The target is a peptidase C39 domain-containing protein from Bacillota, and the binder is a 65-residue minibinder. Every structure here is a prediction, and every statement about binding is inferred from those structures, with nothing measured.

Target sequence: MKYTFVKQHDATDCGAACLAMICLYYKKETTITKLRDMMVTDLKGTNLIGLSKCCDELGFTSQAVRVDREGFLSKYTLPAIANVITKEGLSHFVVIFKITDKHVIIGDPAKDLMRMGIDEFYIDFTGTLFVLSPNQKFSEDKIKSEKTFDYISNKLWE

Starting design: PHIYVYKSIEEAEAYMSVILKYRPKINDDEWQELKDLYDKAYPSKDGTEEDKQELQDYMDRIDNR

The binder lays a short strand along target Q63 to V67, with backbone hydrogen bonds from H2, Y4 and Y6 to target D68, R66 and A64. Its first helix runs from target L48 and I49, met by I9, to target I85, met by L20 and R23. Along the way, Y15 hydrogen-bonds to the backbone of target T126, and R23 forms a salt bridge with target D124. From the second helix, W31 and K35 reach the target backbone between Y122 and F125, while D28 and D39 pair with target K87 and R66.

Each trial modifies the template, meaning the best design so far, and is compared with it.

## Trial 1: positions 16 and 31

M16Q with W31F gives a far better predicted binder. In the first helix, position 16 trades packing on target L48 and N83 for a hydrogen bond to target S91. In the second, F31 rests against target D124, giving up tryptophan's contacts with target I85, I123 and T126. Binder Y15 and I19 now reach target T126 and I85, so the smaller ring may let them settle, though neither replacement is isolated. Both enter the template.

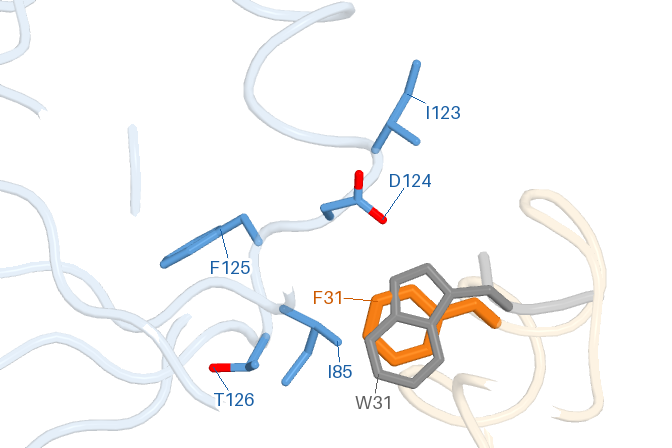
W31F beside target I85 and I123 to T126, with the old side chain gray, the new one orange and target residues blue. Each close-up shows one of several predicted models, with close polar atoms joined by dashes; the text follows the consensus of the predictions, so the two can differ.

## Trial 2: positions 19 and 39

With I19L and D39G, predicted binding is stronger. L19 keeps the contact with target I85 and adds target T126, while G39 gives up the salt bridge to target R66. Leucine branches farther from the backbone and may fit this surface better, but either change could be responsible. Both are carried forward.

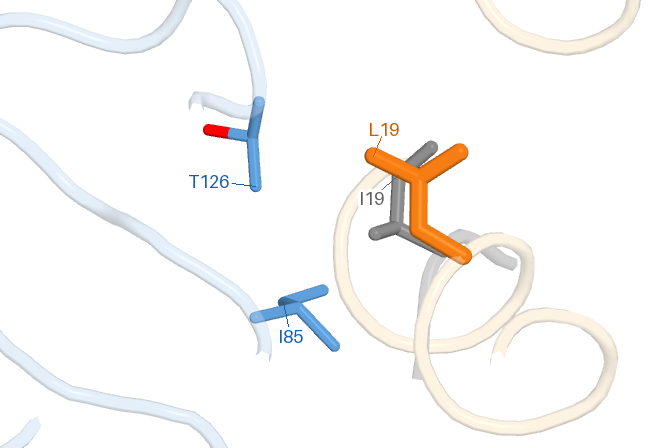
I19L with target I85 and T126.

## Trial 3: positions 28 and 35

D28Y and K35R reduce predicted binding. Y28 stays against target I123 but loses the salt bridge to target K87. R35 reproduces lysine's hydrogen bonds to the backbone of target Y122 and F125. The lost charge pair is the visible difference, although two bulkier side chains on the second helix could also be the cost. Neither is kept.

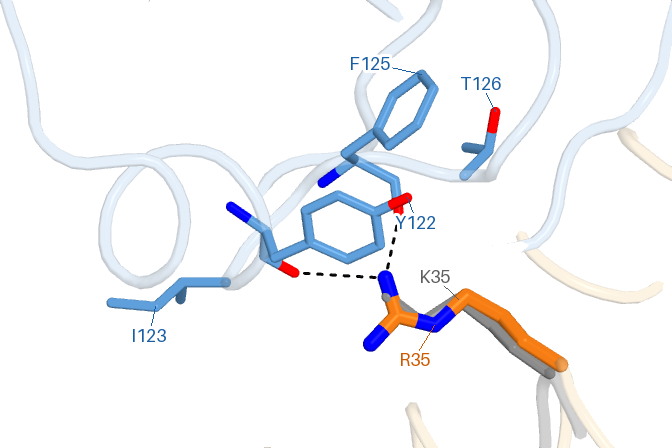
K35R near target Y122, I123, F125 and T126.

## Trial 4: positions 9 and 20

After I9L and L20M, predicted binding is essentially unchanged. L9 covers target L48 and I49 as isoleucine does. M20 keeps target I85 and S91 and exchanges target L90 for G89. Both sites remain hydrophobic, which probably explains the tolerance. The template stands.

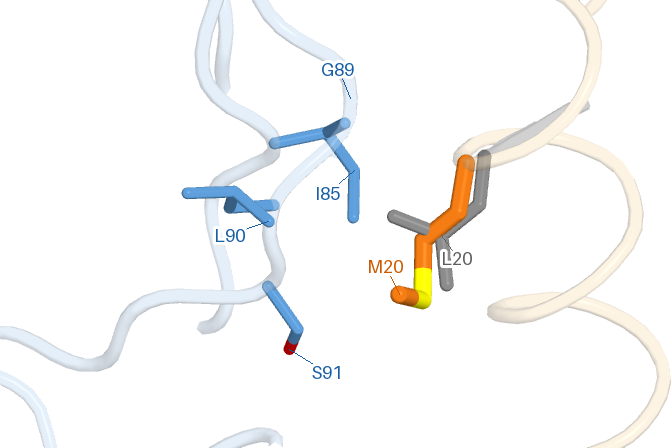
L20M among target I85, G89, L90 and S91.

## Trial 5: positions 2 and 23

H2N with R23H is about as likely to bind as the template, by the model. N2 keeps its hydrogen bonds to target D68 but not to target E70. H23 stays on target I85 and replaces the salt bridge to target D124 with a hydrogen bond, suggesting that a polar partner can suffice there. Neither is adopted.

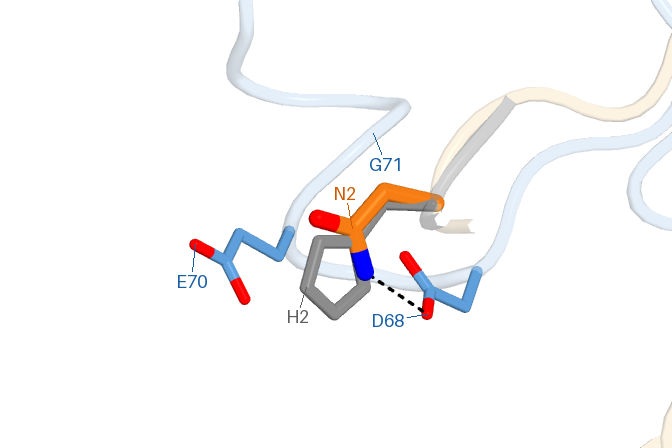
H2N beside target D68, E70 and G71.

## Trial 6: positions 2 and 9

Pairing H2N with I9L leaves predicted binding about the same. Here N2 hydrogen-bonds to both target D68 and E70, as histidine does, and L9 again sits on target L48 and I49. The chemistry is conserved at both sites, and the template is retained.

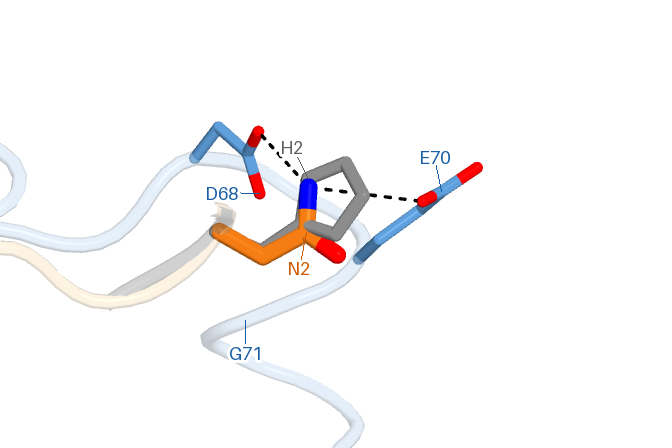
H2N with target D68, E70 and G71.

## Trial 7: positions 6, 13, 29 and 39

Y6F, E13Y, D29E and G39D make a much poorer predicted binder. Lacking a hydroxyl, F6 loses the hydrogen bond to target T128. Y13 adds contact with target N47, E29 has no lasting contact, and D39 restores the salt bridge to target R66. Binder Y15, Q16 and L19 also lose contacts, so the first helix may sit less well. No single replacement can be blamed, and all are dropped.

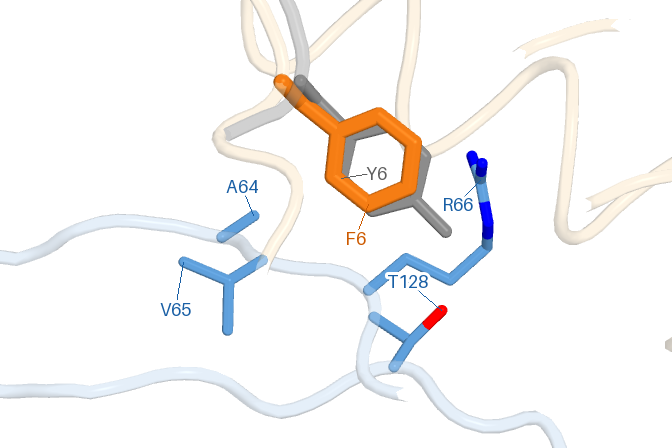
Y6F against target A64, V65, R66 and T128.

## Trial 8: positions 2, 13, 24 and 28

H2R, E13V, P24K and D28V have little net effect on predicted binding. R2 forms a salt bridge with target E70, V13 leaves target I49, and K24 keeps proline's contacts with target E88 and G89. V28 loses the salt bridge to target K87, so that pair seems either dispensable or compensated. The template stays.

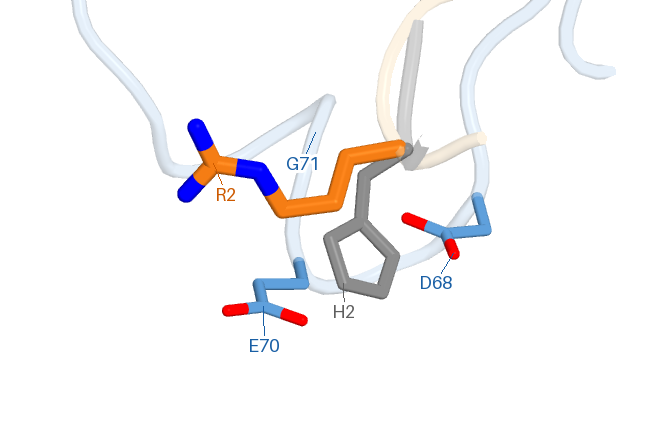
H2R near target D68, E70 and G71.

## Trial 9: positions 13, 15, 16 and 24

Predicted binding is weaker with E13T, Y15V, Q16N and P24R. V15 loses tyrosine's packing on target R66 and T126 and its hydrogen bond to the T126 backbone. The shorter N16 reaches target N83 but not S91. T13 only grazes target L48, and R24 keeps proline's contacts. Shortening positions 15 and 16 plausibly loosens the middle of the helix. None is carried forward.

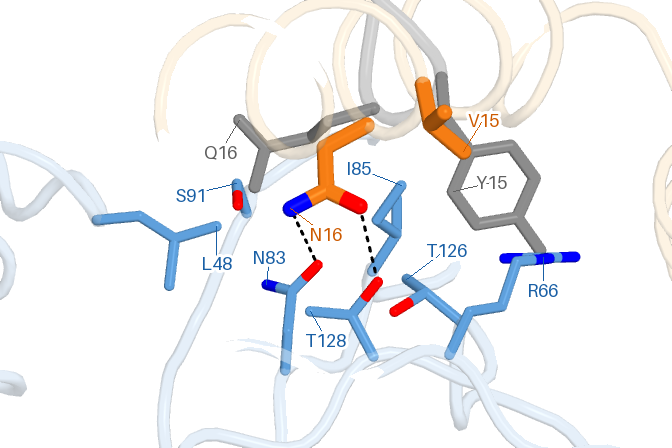
Q16N and Y15V with target R66, N83, S91 and T126.

## Trial 10: positions 13 and 16

E13Y and Q16V yield a comparable predicted binder. Y13 spreads onto target D42, K44 and T46 and hydrogen-bonds to the K44 backbone. V16 exchanges hydrogen bonds to target N83 and S91 for packing on target T46, L48 and N83. The added packing may offset the lost bonds, and the template is kept.

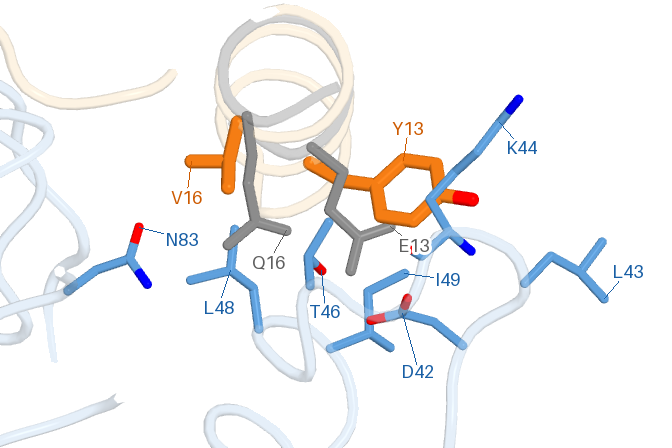
E13Y and Q16V near target D42, K44, T46, L48, I49 and N83.

## Trial 11: positions 2 and 3

With H2R and I3Q, predicted binding holds steady. R2 again pairs with target E70. On the strand, Q3 keeps target V67 but loses isoleucine's contacts with target V65 and G71, while binder V5 picks up that V65 contact, perhaps covering the gap. Neither replacement is retained.

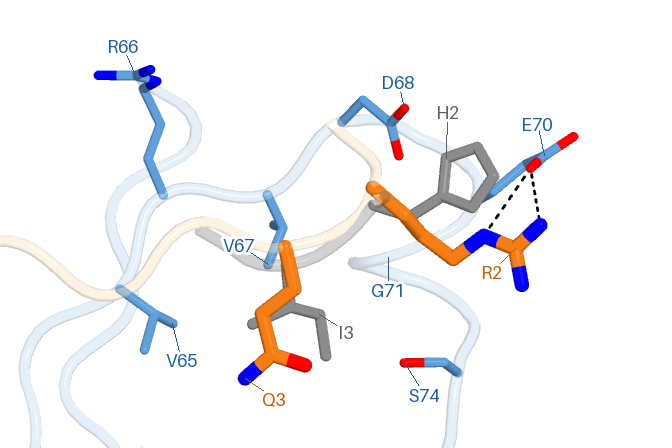
H2R and I3Q along target V65, V67, D68, E70 and G71.

## Trial 12: positions 6 and 9

Y6P plus I9L leaves predicted binding roughly unchanged. Proline has no backbone NH and loses the hydrogen bonds to target A64 and T128, keeping only packing on A64. L9 touches target I49 alone. New contacts from binder Y4, E10 and E13 may compensate, but the contacts do not readily explain this tolerance. The template stands.

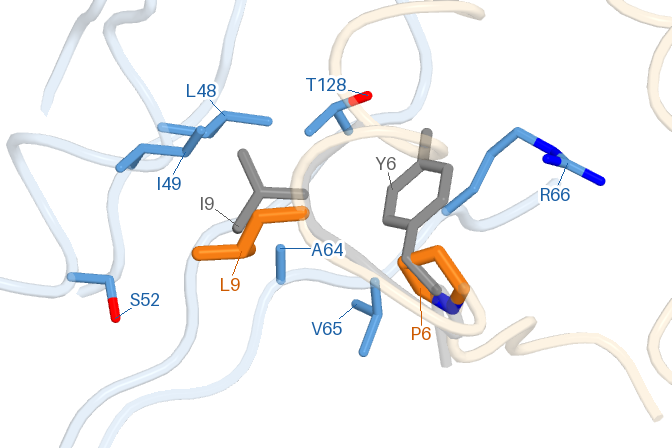
Y6P and I9L with target L48, I49, A64 and T128.

## Trial 13: positions 43 and 46

P43H and D46N make the design no more or less likely to bind, by the model. In the loop after the second helix, H43 packs against and hydrogen-bonds to target R66, which proline hardly reaches. Position 46 has no lasting contact either way. The added bond brings no evident benefit, and neither replacement is taken up.

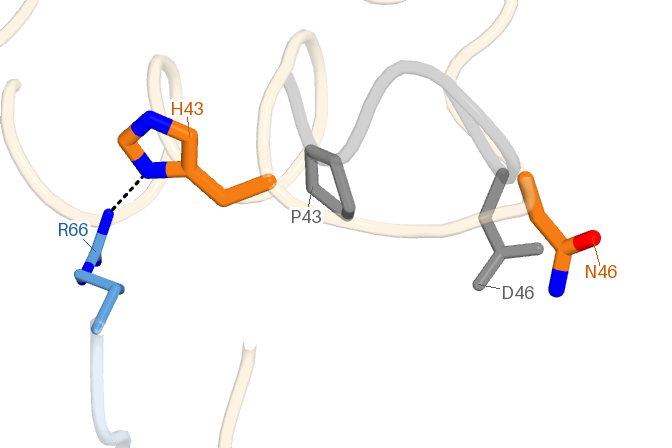
P43H and D46N with target R66.

## Trial 14: positions 23 and 35

R23F and K35H sharply reduce predicted binding. F23 still lies on target I85 but offers target D124 no polar partner. H35 loses lysine's hydrogen bonds to the backbone of target Y122 and F125, and binder Y15 comes off target T126. Together these losses probably release this stretch of the target. Both replacements are dropped.

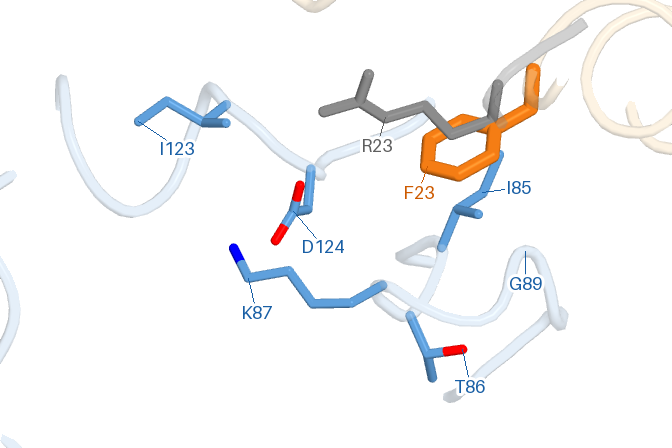
R23F near target I85, K87 and D124.

## Trial 15: positions 5 and 28

Predicted binding is about the same with V5L and D28N. The longer L5 reaches target V65 as well as Q63. N28 loses the salt bridge to target K87, but also removes a negative charge close to target D124, and these effects may cancel. The template is unaltered.

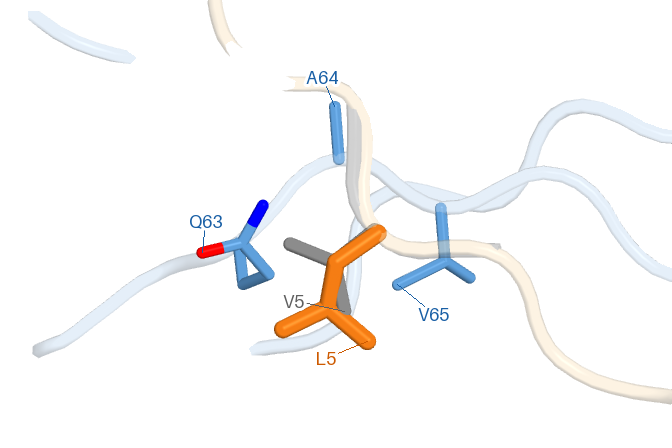
V5L beside target Q63, A64 and V65.

## Trial 16: positions 2, 6, 32 and 38

H2F, Y6H, Q32N and Y38L leave the design far less likely to bind, by the model. F2 keeps its backbone pairing, but its ring cannot hydrogen-bond to the acidic target D68 and E70. H6 loses target T128, while positions 32 and 38 remain marginal. Binder Y15 and Q16 lose hydrogen bonds to target T126 and S91. The cost may be cumulative, and none is kept.

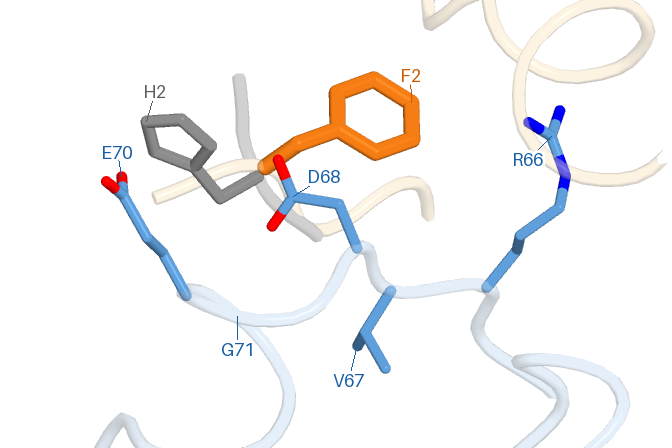
H2F among target R66, V67, D68 and E70.

## Trial 17: positions 20 and 23

With L20A and R23P, predicted binding is much weaker. Alanine is too short to maintain leucine's packing on target I85, L90 and S91. P23 still touches target I85 and K87, but loses the salt bridge to target D124 and may distort the helix. Either could account for the decline, and the template stays.

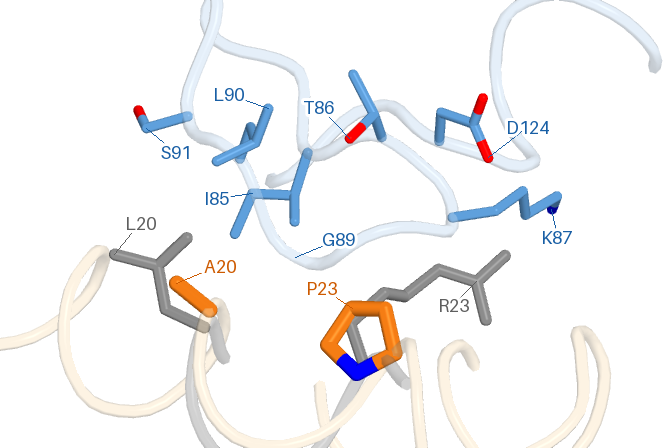
R23P and L20A near target I85, K87, L90, S91 and D124.

## Trial 18: positions 9 and 13

I9F with E13K gives a similar predicted binder. The F9 ring keeps target L48 and I49 and extends to target S52, while K13 loses touch with target I49. This hydrophobic patch appears to accept a larger side chain. Neither replacement is adopted.

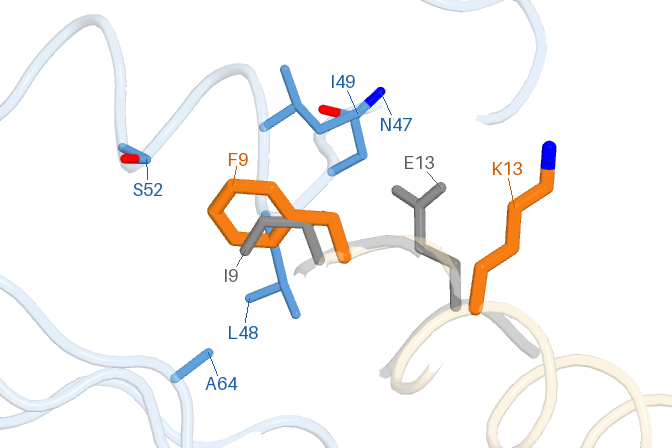
I9F and E13K near target N47, L48, I49 and S52.

## Trial 19: positions 9, 16, 20 and 43

I9L, Q16I, L20M and P43H improve predicted binding. I16 trades glutamine's hydrogen bonds for packing on target L48 and N83. L9 keeps target L48 and I49, M20 lies on target G89 and S91 while leaving I85 and L90, and H43 hydrogen-bonds to target R66. Only Q16I has not already appeared in a neutral trial, so hydrophobic packing there may help, but it is never tested alone. All four enter the template.

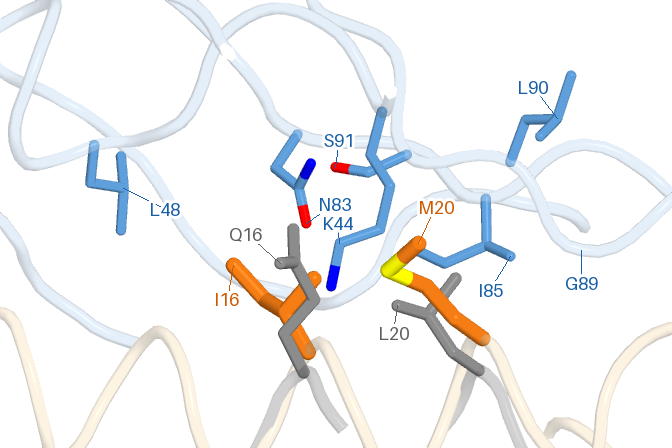
L20M and Q16I among target L48, N83, I85, G89 and S91.

## The resulting design

The design from trial 19 is the best overall, a far better predicted binder than the start, with a confidently predicted interface. It differs from the start by I9L, M16I, I19L, L20M, W31F, D39G and P43H.

Final sequence: PHIYVYKSLEEAEAYISVLMKYRPKINDDEFQELKDLYGKAYHSKDGTEEDKQELQDYMDRIDNR

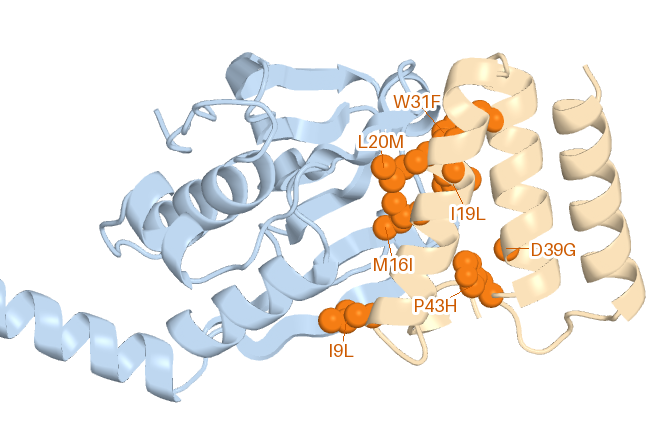
The final complex, with the target pale blue, the binder pale orange and side chains that differ from the start as orange spheres.

## What the target wants

The predictions favor a binder strand paired with target A64 to D68, beside a helix with a hydrophobic face. Position 9 accepts isoleucine, leucine or phenylalanine against target L48 and I49. The best combination places I16 on target L48 and N83, L19 and F31 on target I85, M20 on target G89 and S91, and H43 on target R66, with glycine at 39.

Around target Y122 to T126, the predictions favor hydrogen-bond donors on the binder: tyrosine at 15, lysine at 35, and arginine or histidine at 23. Binder position 2 suits histidine, asparagine or arginine beside target D68 and E70. Position 13 is permissive, and the salt bridges from 28 and 39 appear dispensable.

The changes to avoid, each seen only in combination, are shrinking binder positions 15 or 20, leaving target D124 without a polar partner, and enlarging 28 and 35 together. Phenylalanine at 2, histidine at 35, and phenylalanine or histidine at 6 also accompany much weaker predicted binding, although the tolerated proline at 6 suggests that the bond to target T128 is not itself required.